Engineer: The target is a Streptomyces transcription factor zinc-finger domain-containing protein, possibly just one domain of it: MSQTPDFLDGNAAAGELQSVFGTDMTMASGRCRGCDEEMVLAQAHAYLGGPGMVLRCPGCEGVLMRLVRSPSQMWLDAGGLAYVQMPVPA

The starting binder is this antibody Fv: VH: EVQLVESGPALVKPTQTLTLTCSFSGFSVSDGVLLVSWIRQPPGKALEWLALIDLDEDSNYITYSSSLKTRLTISKDTSKSQVVLTMTNMDPVDTATYYCARFALQPETFSFAYDLWGRGTLVTVSS VL: QPVLTQPPSASGTPGQRVTISCSGSSSNIGAFGVSWYQQVPGTAPKLLIYGDDERASGVPDRFSGSKSATSASLAISGLQSEDEADYYCAARDLGRNPRVVFGGGTKLTVL

The two are predicted to dock like this:
């Protein structure tokens, strides 16, 4: 294996994604708008550092998703994904 | 008016502990995603980031400059609208203007920026 | 040594366009945006640009910003004598040691 990366895999974002979508999203899949790569979100590169997170495409490092929350609000940017395929929530 | 005001001693002797207080007013900690940093600037030199603390009462998020973290403690008292920095074992090289600044989410761009700065307080470390 | 690299100085004559670069990485410039600060000697810094390219309130439109995946640029068109100041870029770094990083600053001289 190579050097220690500056990111975590998408499993590190599992709790944040579940809080947004209401279901476990780690095996959900999506398509990067920047390079058309399809991936399971667990394969995305997660950047967690204080308030908010960024998920990046494992192939091109394009931003797929950003989430930031405050005491009363959250903001989600998913503009880097063409779609997300996810399990039906309970 | 929205403002931050730094307070603390202007002169500190080597080895002493510096305590600086940032008093904020004109905004509520629930008005967005709001954090506070301490940032210093030695005379004629670049800005140096020291620490960051989330003002959200439910957050324990704190991060420090890696080179100074053993000397720094940042804390908040949101009931007093204050953020406090302590820095131990002061040395003449720590002479600088110390700023507190609000680090805030700009939601329309999904970005963070220091959108509010105090005027700074000069701390001189000398025997 | 700063994580974000800026040229230590820049210069121009009144009316010209000057650019100031800021080189970083995808873990900082590419994460939650780049901001730019102006510091007139003897004063606190003030926000000029946030979110890579948005001007803060009251900032003239001759100030503009741009960004790539790992670098950013501040441009000042129609250079004026009051633009003589120090300019800093900053970004969140979400790498292994999450923090806020500043560039080393660029001293702009108006000739």
């Amino acid at each position: 294996m190579s050097q220690t990366p500056d990111f975590l895999d998408g499993n590190a974002a599992a709790g944040e994604l579940q809080s947004v979508f209401g279901t476990d999203m780690t095996m959900a899949s999506g398509r990067c708008r920047g390079c058309d790569e399809e991936m399971v979100l667990a394969q995305a590169h997660a950047y967690l550092g204080g308030p908010g997170m960024v998920l990046r495409c494992p192939g091109c490092e394009g931003v797929l998703m950003r989430l930031v929350r405050s005491p009363s609000q959250m903001w989600l940017d998913a503009g880097g994904l063409a779609y997300v395929q996810m399990p039906v929530p309970a | 008016e929205v403002q931050l005001v730094e307070s603390g001693p202007a002169l500190v002797k080597p080895t002493q502990t510096l305590t600086l207080t940032c008093s904020f007013s004109g905004f509520s900690v629930s008005d967005g995603v709001l954090l506070v940093s301490w940032i210093r600037q030695p005379p004629g030199k670049a800005l140096e980031w020291l620490a960051l603390i989330d003002l959200d009462e439910d957050s324990n998020y704190i991060t420090y400059s890696s080179s100074l973290k053993t000397r720094l403690t940042i804390s908040k008292d949101t009931s007093k609208s204050q953020v406090v920095l302590t820095m131990t074992n002061m040395d003449p090289v720590d002479t600088a203007t110390y700023y507190c600044a609000r680090f805030a989410l700009q939601p329309e761009t999904f970005s963070f920026a220091y959108d509010l700065w105090g005027r700074g307080t000069l701390v001189t470390v000398s025997s | 040594q700063p994580v974000l690299t800026q040229p230590p100085s820049a210069s121009g004559t009144p009316g010209q366009r000057v650019t100031i670069s800021c080189s970083g990485s995808s873990s900082n410039i590419g994460a939650f945006g780049v901001s730019w600060y102006q510091q007139v000697p003897g004063t606190a810094p003030k926000l000029l640009i946030y979110g890579d390219d948005e001007r803060a309130s009251g900032v003239p439109d001759r100030f503009s910003g741009s960004k790539s995946a790992t670098s950013a640029s501040l441009a000042i068109s129609g250079l004026q004598s009051e633009d003589e100041a120090d300019y800093y870029c900053a970004a969140r770094d979400l790498g292994r040691n999450p923090r806020v990083v500043f560039g080393g600053g660029t001293k702009l001289t108006v000739l």

Where do they meet?

Analyst: On the target's strands around Tyr47, Val54, Arg66, Val68 and Trp75, and on nearby loops. The heavy chain mainly covers target Pro51, Val68 and Trp75. The light chain lies across target Tyr47, Gly49, Pro51 and Val54, reaching Arg56 and the N-terminal segment. Numbering is sequential along each chain. Every structure and binding outcome here comes from computation rather than experiment.

Engineer: Heavy-chain Gly32, in CDR-H1, only grazes target Ser70 and Pro71. Is the G32L mutant worse at binding than the starting design?

Analyst: No, they're predicted to be comparable. Leucine brushes the same residues plus Trp75, while heavy-chain Ser30 and Asp31 gain hydrogen bonds to target Ser72. The added side chain probably buries too little surface to matter. The starting sequence remains the working design.

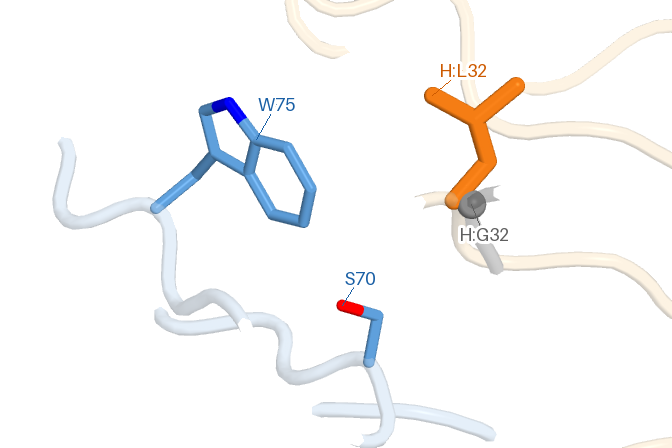
Heavy-chain G32L with target Ser70 and Trp75, showing the old side chain in gray, the new one in orange and target residues in blue. Only one of the repeated predictions is pictured each time, with dashes for its possible hydrogen bonds; a bond that most other predictions lack is treated as absent in the text.

Engineer: Light-chain Arg92, in CDR-L3, hydrogen-bonds to the backbone of target Gly49 and Pro51 and rests against that proline. Is the R92W mutant a weaker or stronger partner?

Analyst: Stronger, the prediction says, so R92W enters the working design. Tryptophan gives up those hydrogen bonds and lies against Gly49 and Pro51. Glycine leaves the backbone accessible and proline offers a nonpolar ring, which likely suits a flat aromatic group. Packing shifts elsewhere too: heavy-chain Val33 reaches target Trp75 as heavy-chain Pro107 leaves it, and light-chain Ser27 meets target Tyr47.

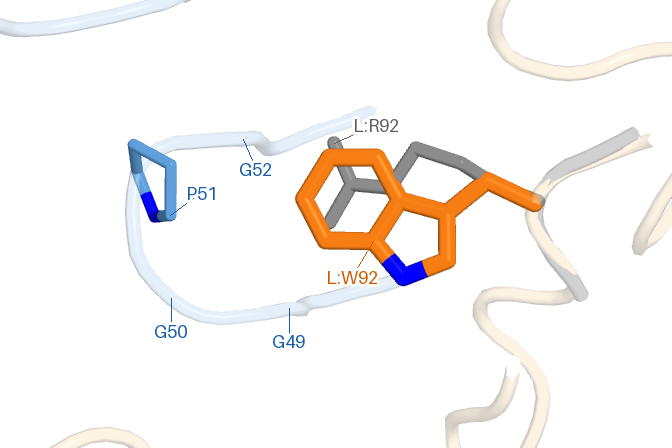
Light-chain R92W with target Gly49, Gly50, Pro51 and Gly52.

Engineer: Light-chain Phe32, in CDR-L1, sits against target Gly52, Met53, Val54, Arg66 and Val68. Is F32K an upgrade over the working design?

Analyst: No, it's a large predicted downgrade, and Phe32 stays. The mutant cannot be placed reliably on the target, so its contacts are unknown. Lysine presumably removes the ring's packing while bringing a positive charge into a mostly nonpolar patch beside Arg66.

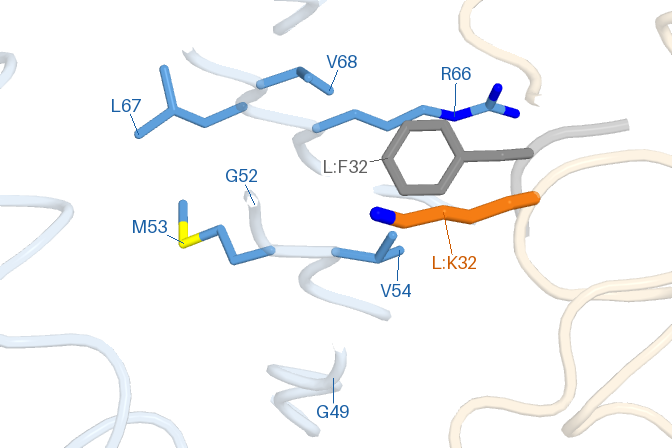
Light-chain F32K with target residues including Gly52, Val54, Arg66 and Val68.

Engineer: Light-chain F32V replaces that same ring, on the patch around target Val54 and Val68, with a small hydrophobic group. Weaker or stronger?

Analyst: Far weaker, as modelled, so it is dropped. Valine makes only glancing contact with Val54. Since an uncharged replacement also fares badly, the position seems to need the ring's reach and breadth as well as nonpolar character.

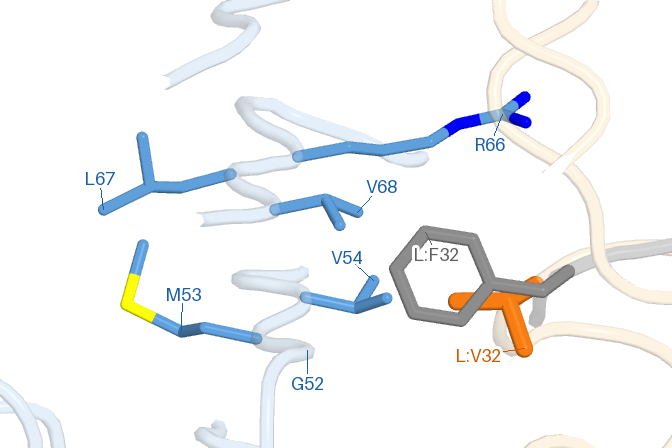
Light-chain F32V with target Gly52 to Val54 and Arg66 to Val68.

Engineer: Next door, light-chain Ala31 hydrogen-bonds through its backbone to target Arg66. Is the A31K mutant worse at binding than the working design?

Analyst: Yes, far worse in the prediction, and it is not kept. Lysine lies along target Tyr47 and Val54, but its charge comes close to target Arg56, and the bond to Arg66 is gone. Light-chain Ser26 also loses its backbone bond to Arg56. Repulsion between the positive charges probably outweighs the added packing.

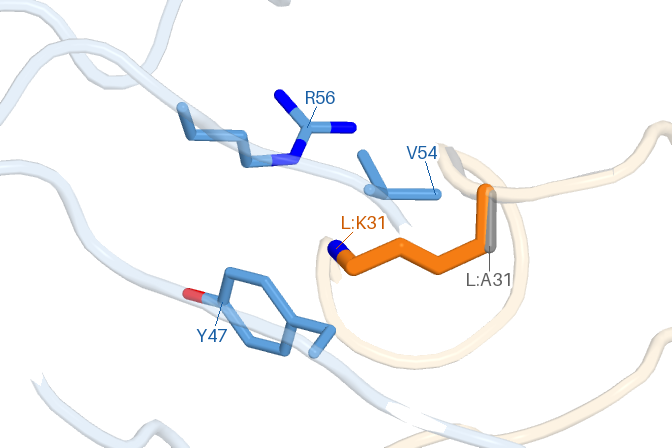
Light-chain A31K with target Tyr47, Val54 and Arg56.

Engineer: Heavy-chain Phe110, in CDR-H3, contacts target Arg66, Leu67, Val68, Trp75 and Asp77. Does F110L make a weaker or stronger partner?

Analyst: Stronger, it appears from the model, and F110L joins R92W. Leucine keeps those contacts except Leu67, and its backbone now hydrogen-bonds to Arg66. A smaller hydrophobic side chain may let the loop settle into that bond while still covering Val68 and Trp75.

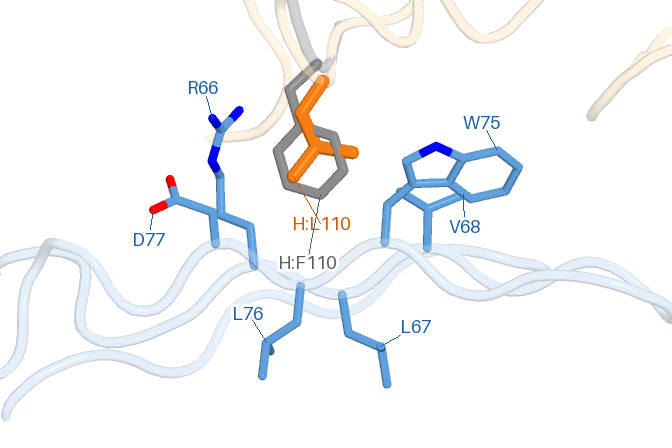
Heavy-chain F110L with target Arg66 to Val68 and Trp75 to Asp77.

Engineer: Back to light-chain Ala31, with its backbone bond to target Arg66. Is A31L an upgrade for binding?

Analyst: Yes, a predicted upgrade, and it is carried forward. Leucine keeps that bond and adds packing against target Tyr47 and Val54. Lysine reaches the same pair, so the likely difference is that leucine fills the space without putting a charge beside target Arg56. Nearby, a backbone bond to Arg56 passes from light-chain Gly30 to Ile29. Target Arg66 gains a backbone bond from heavy-chain Thr109 but loses contact with light-chain Phe32.

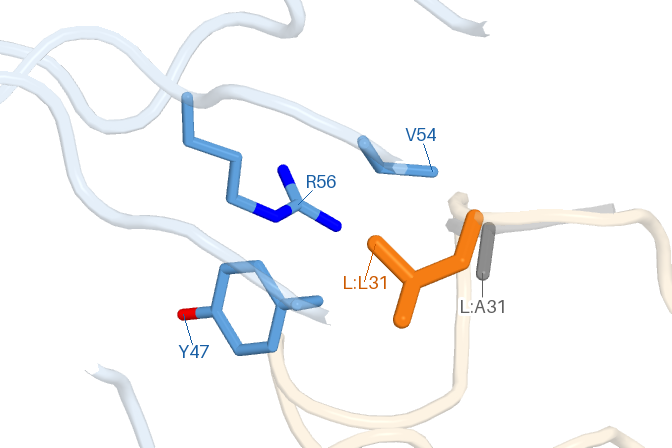
Light-chain A31L with target Tyr47, Val54 and Arg56.

Engineer: Light-chain Leu94, in CDR-L3, now leans on target Tyr47 and Leu48. Weaker or stronger: the binder with L94V?

Analyst: Weaker, by prediction, so Leu94 stays. Valine still touches Tyr47, but trades the packing against Leu48 for a hydrogen bond between their backbones. Leucine's longer reach seems to be worth more than that bond.

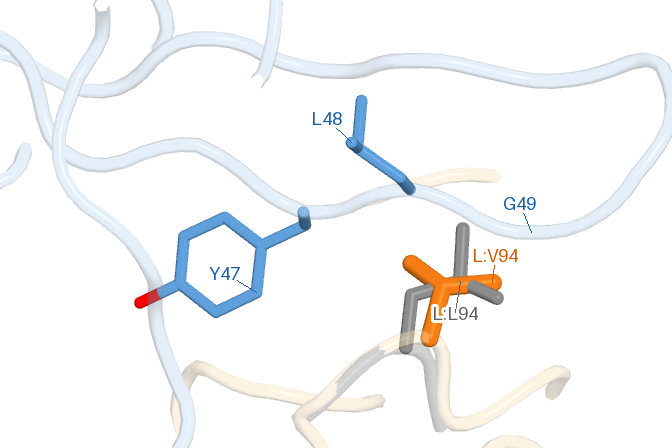
Light-chain L94V with target Tyr47, Leu48 and Gly49.

Engineer: Light-chain Ser26, in CDR-L1, touches target Arg56 and bonds to it through the backbone. Does the S26L mutant bind worse than the working design?

Analyst: No, their computed binding is comparable, and serine is retained. Leucine keeps both interactions and reaches target Glu61, while heavy-chain Thr109 loses its bond to target Arg66. A hydrophobic group probably gains little beside these charged residues.

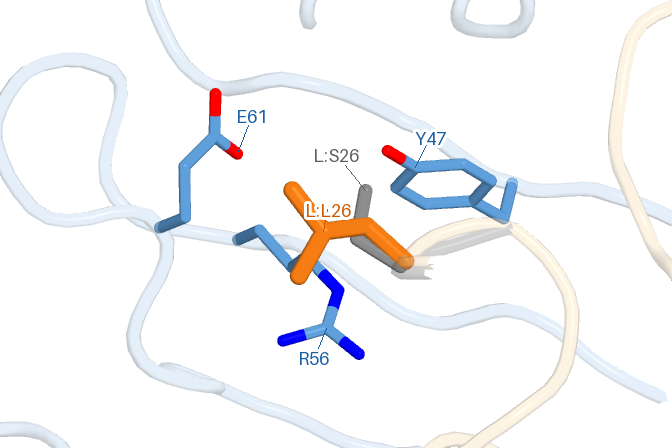
Light-chain S26L with target Tyr47, Arg56 and Glu61.

Engineer: Light-chain Arg96, in CDR-L3, lies against target Thr4 and Asp6, pairing its backbone with that of Asp6. Is the R96K mutant a weaker or stronger partner?

Analyst: Apparently neither, as modelled, so arginine remains. Lysine keeps a backbone bond to Asp6 and moves its packing to target Leu8, and light-chain Phe32 regains contact with target Arg66. The target's N-terminal loop seems to accommodate either long, positive side chain.

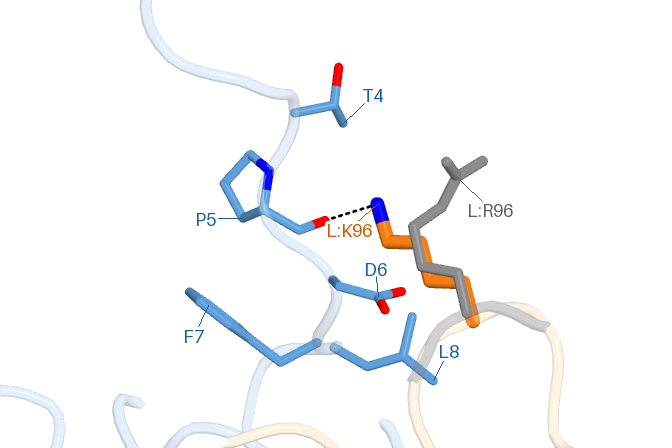
Light-chain R96K with target Thr4 through Leu8.

Engineer: Its neighbor, light-chain Gly95, just skims target Asp6 and Tyr47. Is G95A an upgrade?

Analyst: No, the prediction is a sideways move, and the working design is unchanged. Alanine settles against Asp6, while light-chain Arg96 shifts its packing from there to target Leu8. The methyl group appears to redistribute contact with little net gain.

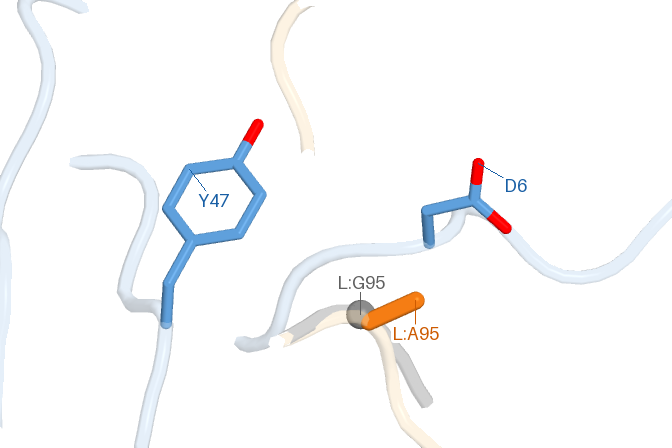
Light-chain G95A with target Asp6 and Tyr47.

Engineer: Heavy-chain Asp54, in CDR-H2, has only marginal contact with target Pro51. Weaker or stronger with D54S?

Analyst: Neither, in the model, so aspartate stays. Serine has no consistent contact with the target, suggesting that this position contributes little. Heavy-chain Thr109 also loses its bond to target Arg66, a change the local contacts don't explain.

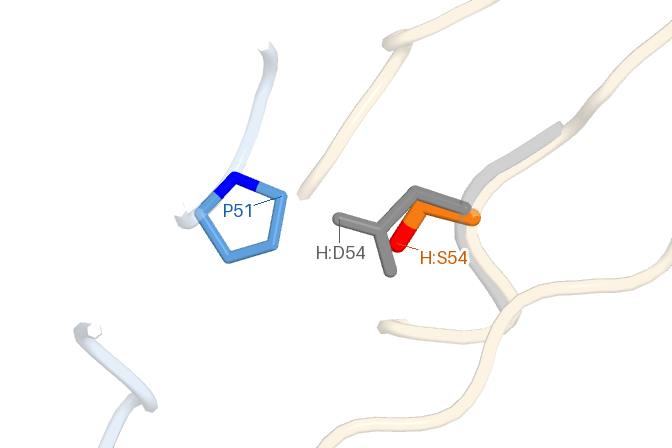
Heavy-chain D54S with target Pro51.

Engineer: Take light-chain Ser26 again, with its packing and backbone bond to target Arg56. Is the S26T mutant worse at binding?

Analyst: No, it is expected to bind comparably, and it is not adopted. Threonine preserves both interactions. Target Asp6 gains a hydrogen bond from light-chain Ser27, but also has the like charge of light-chain Asp93 nearby. Serine, leucine and threonine all support the bond to Arg56, so the backbone probably matters more here than the side chain.

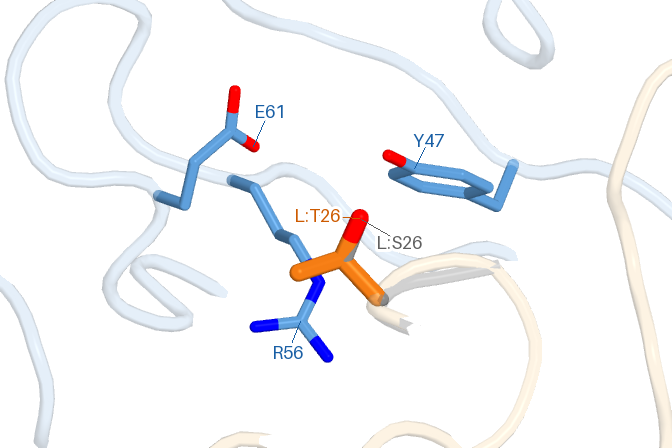
Light-chain S26T with target Tyr47, Arg56 and Glu61.

Engineer: Light-chain Ile29, in CDR-L1, also offers a backbone bond to target Arg56. Does I29V make a weaker or stronger partner?

Analyst: Neither, by prediction, and isoleucine is kept. Valine makes the same bond. Neither side chain packs against the target, which likely explains why trimming it has so little effect.

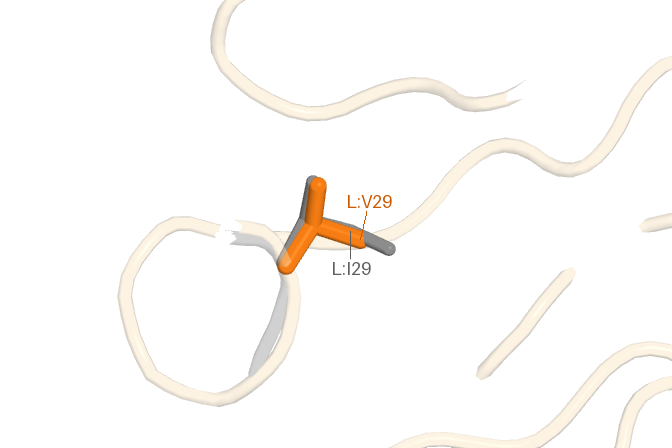
Light-chain I29V, with no target residue near enough to be drawn.

Engineer: Light-chain Phe32 currently covers target Gly52, Met53, Val54 and Val68. Is F32Y an upgrade over the working design?

Analyst: No, it's a computed sideways move, so phenylalanine stays. Tyrosine still covers Gly52, Val54 and Val68, and hydrogen-bonds to the backbone of target Met53 and Leu67. Those bonds may only repay the cost of taking its hydroxyl out of water. Set beside lysine and valine, this points to the aromatic ring as the important feature.

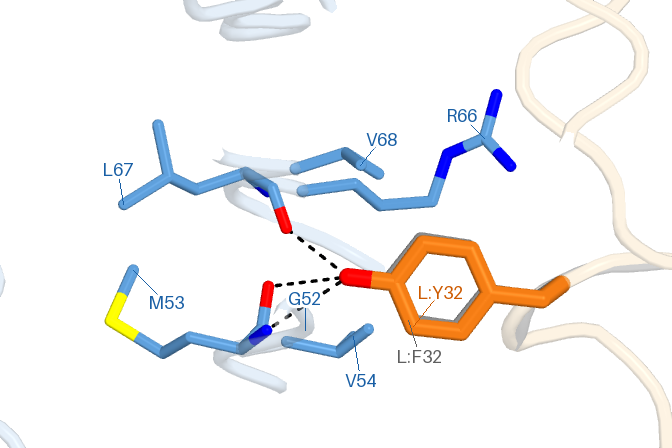
Light-chain F32Y with target Gly52 to Val54 and Arg66 to Val68.

Engineer: Which design comes out best overall?

Analyst: The one with light-chain A31L+R92W and heavy-chain F110L. It is predicted to bind far better than the start, and its interface is modelled with confidence. Its sequence is: VH: EVQLVESGPALVKPTQTLTLTCSFSGFSVSDGVLLVSWIRQPPGKALEWLALIDLDEDSNYITYSSSLKTRLTISKDTSKSQVVLTMTNMDPVDTATYYCARFALQPETLSFAYDLWGRGTLVTVSS VL: QPVLTQPPSASGTPGQRVTISCSGSSSNIGLFGVSWYQQVPGTAPKLLIYGDDERASGVPDRFSGSKSATSASLAISGLQSEDEADYYCAAWDLGRNPRVVFGGGTKLTVL

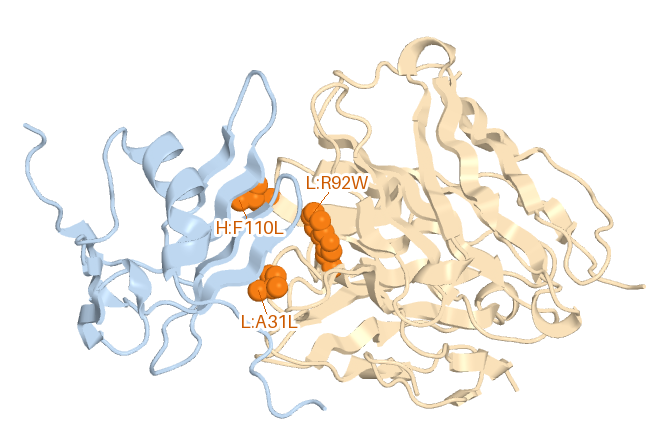
The whole final complex, with the target in pale blue, the binder in pale orange and side chains that differ from the start as orange spheres.

Engineer: What does this target want from a binder?

Analyst: The predictions favor hydrophobic side chains sized to each patch. On the light chain, that means phenylalanine or tyrosine at 32 over target Gly52, Val54 and Val68, and tryptophan at 92 against target Gly49 and Pro51. Leucine is favored at light-chain 31 and 94, both touching target Tyr47. On the heavy chain, leucine is preferred to phenylalanine at 110, where it joins Val33 and Leu105 in covering target Val68 and Trp75.

The favored design meets target Arg56 and Arg66 with backbone hydrogen bonds, though an extra hydrogen bond does not by itself improve predicted binding. The substitutions at light-chain 26, 29, 95 and 96 and heavy-chain 32 and 54 make little difference. The predictions argue against removing the ring at light-chain 32, shortening light-chain Leu94, or placing a positive charge at light-chain 31 beside target Arg56.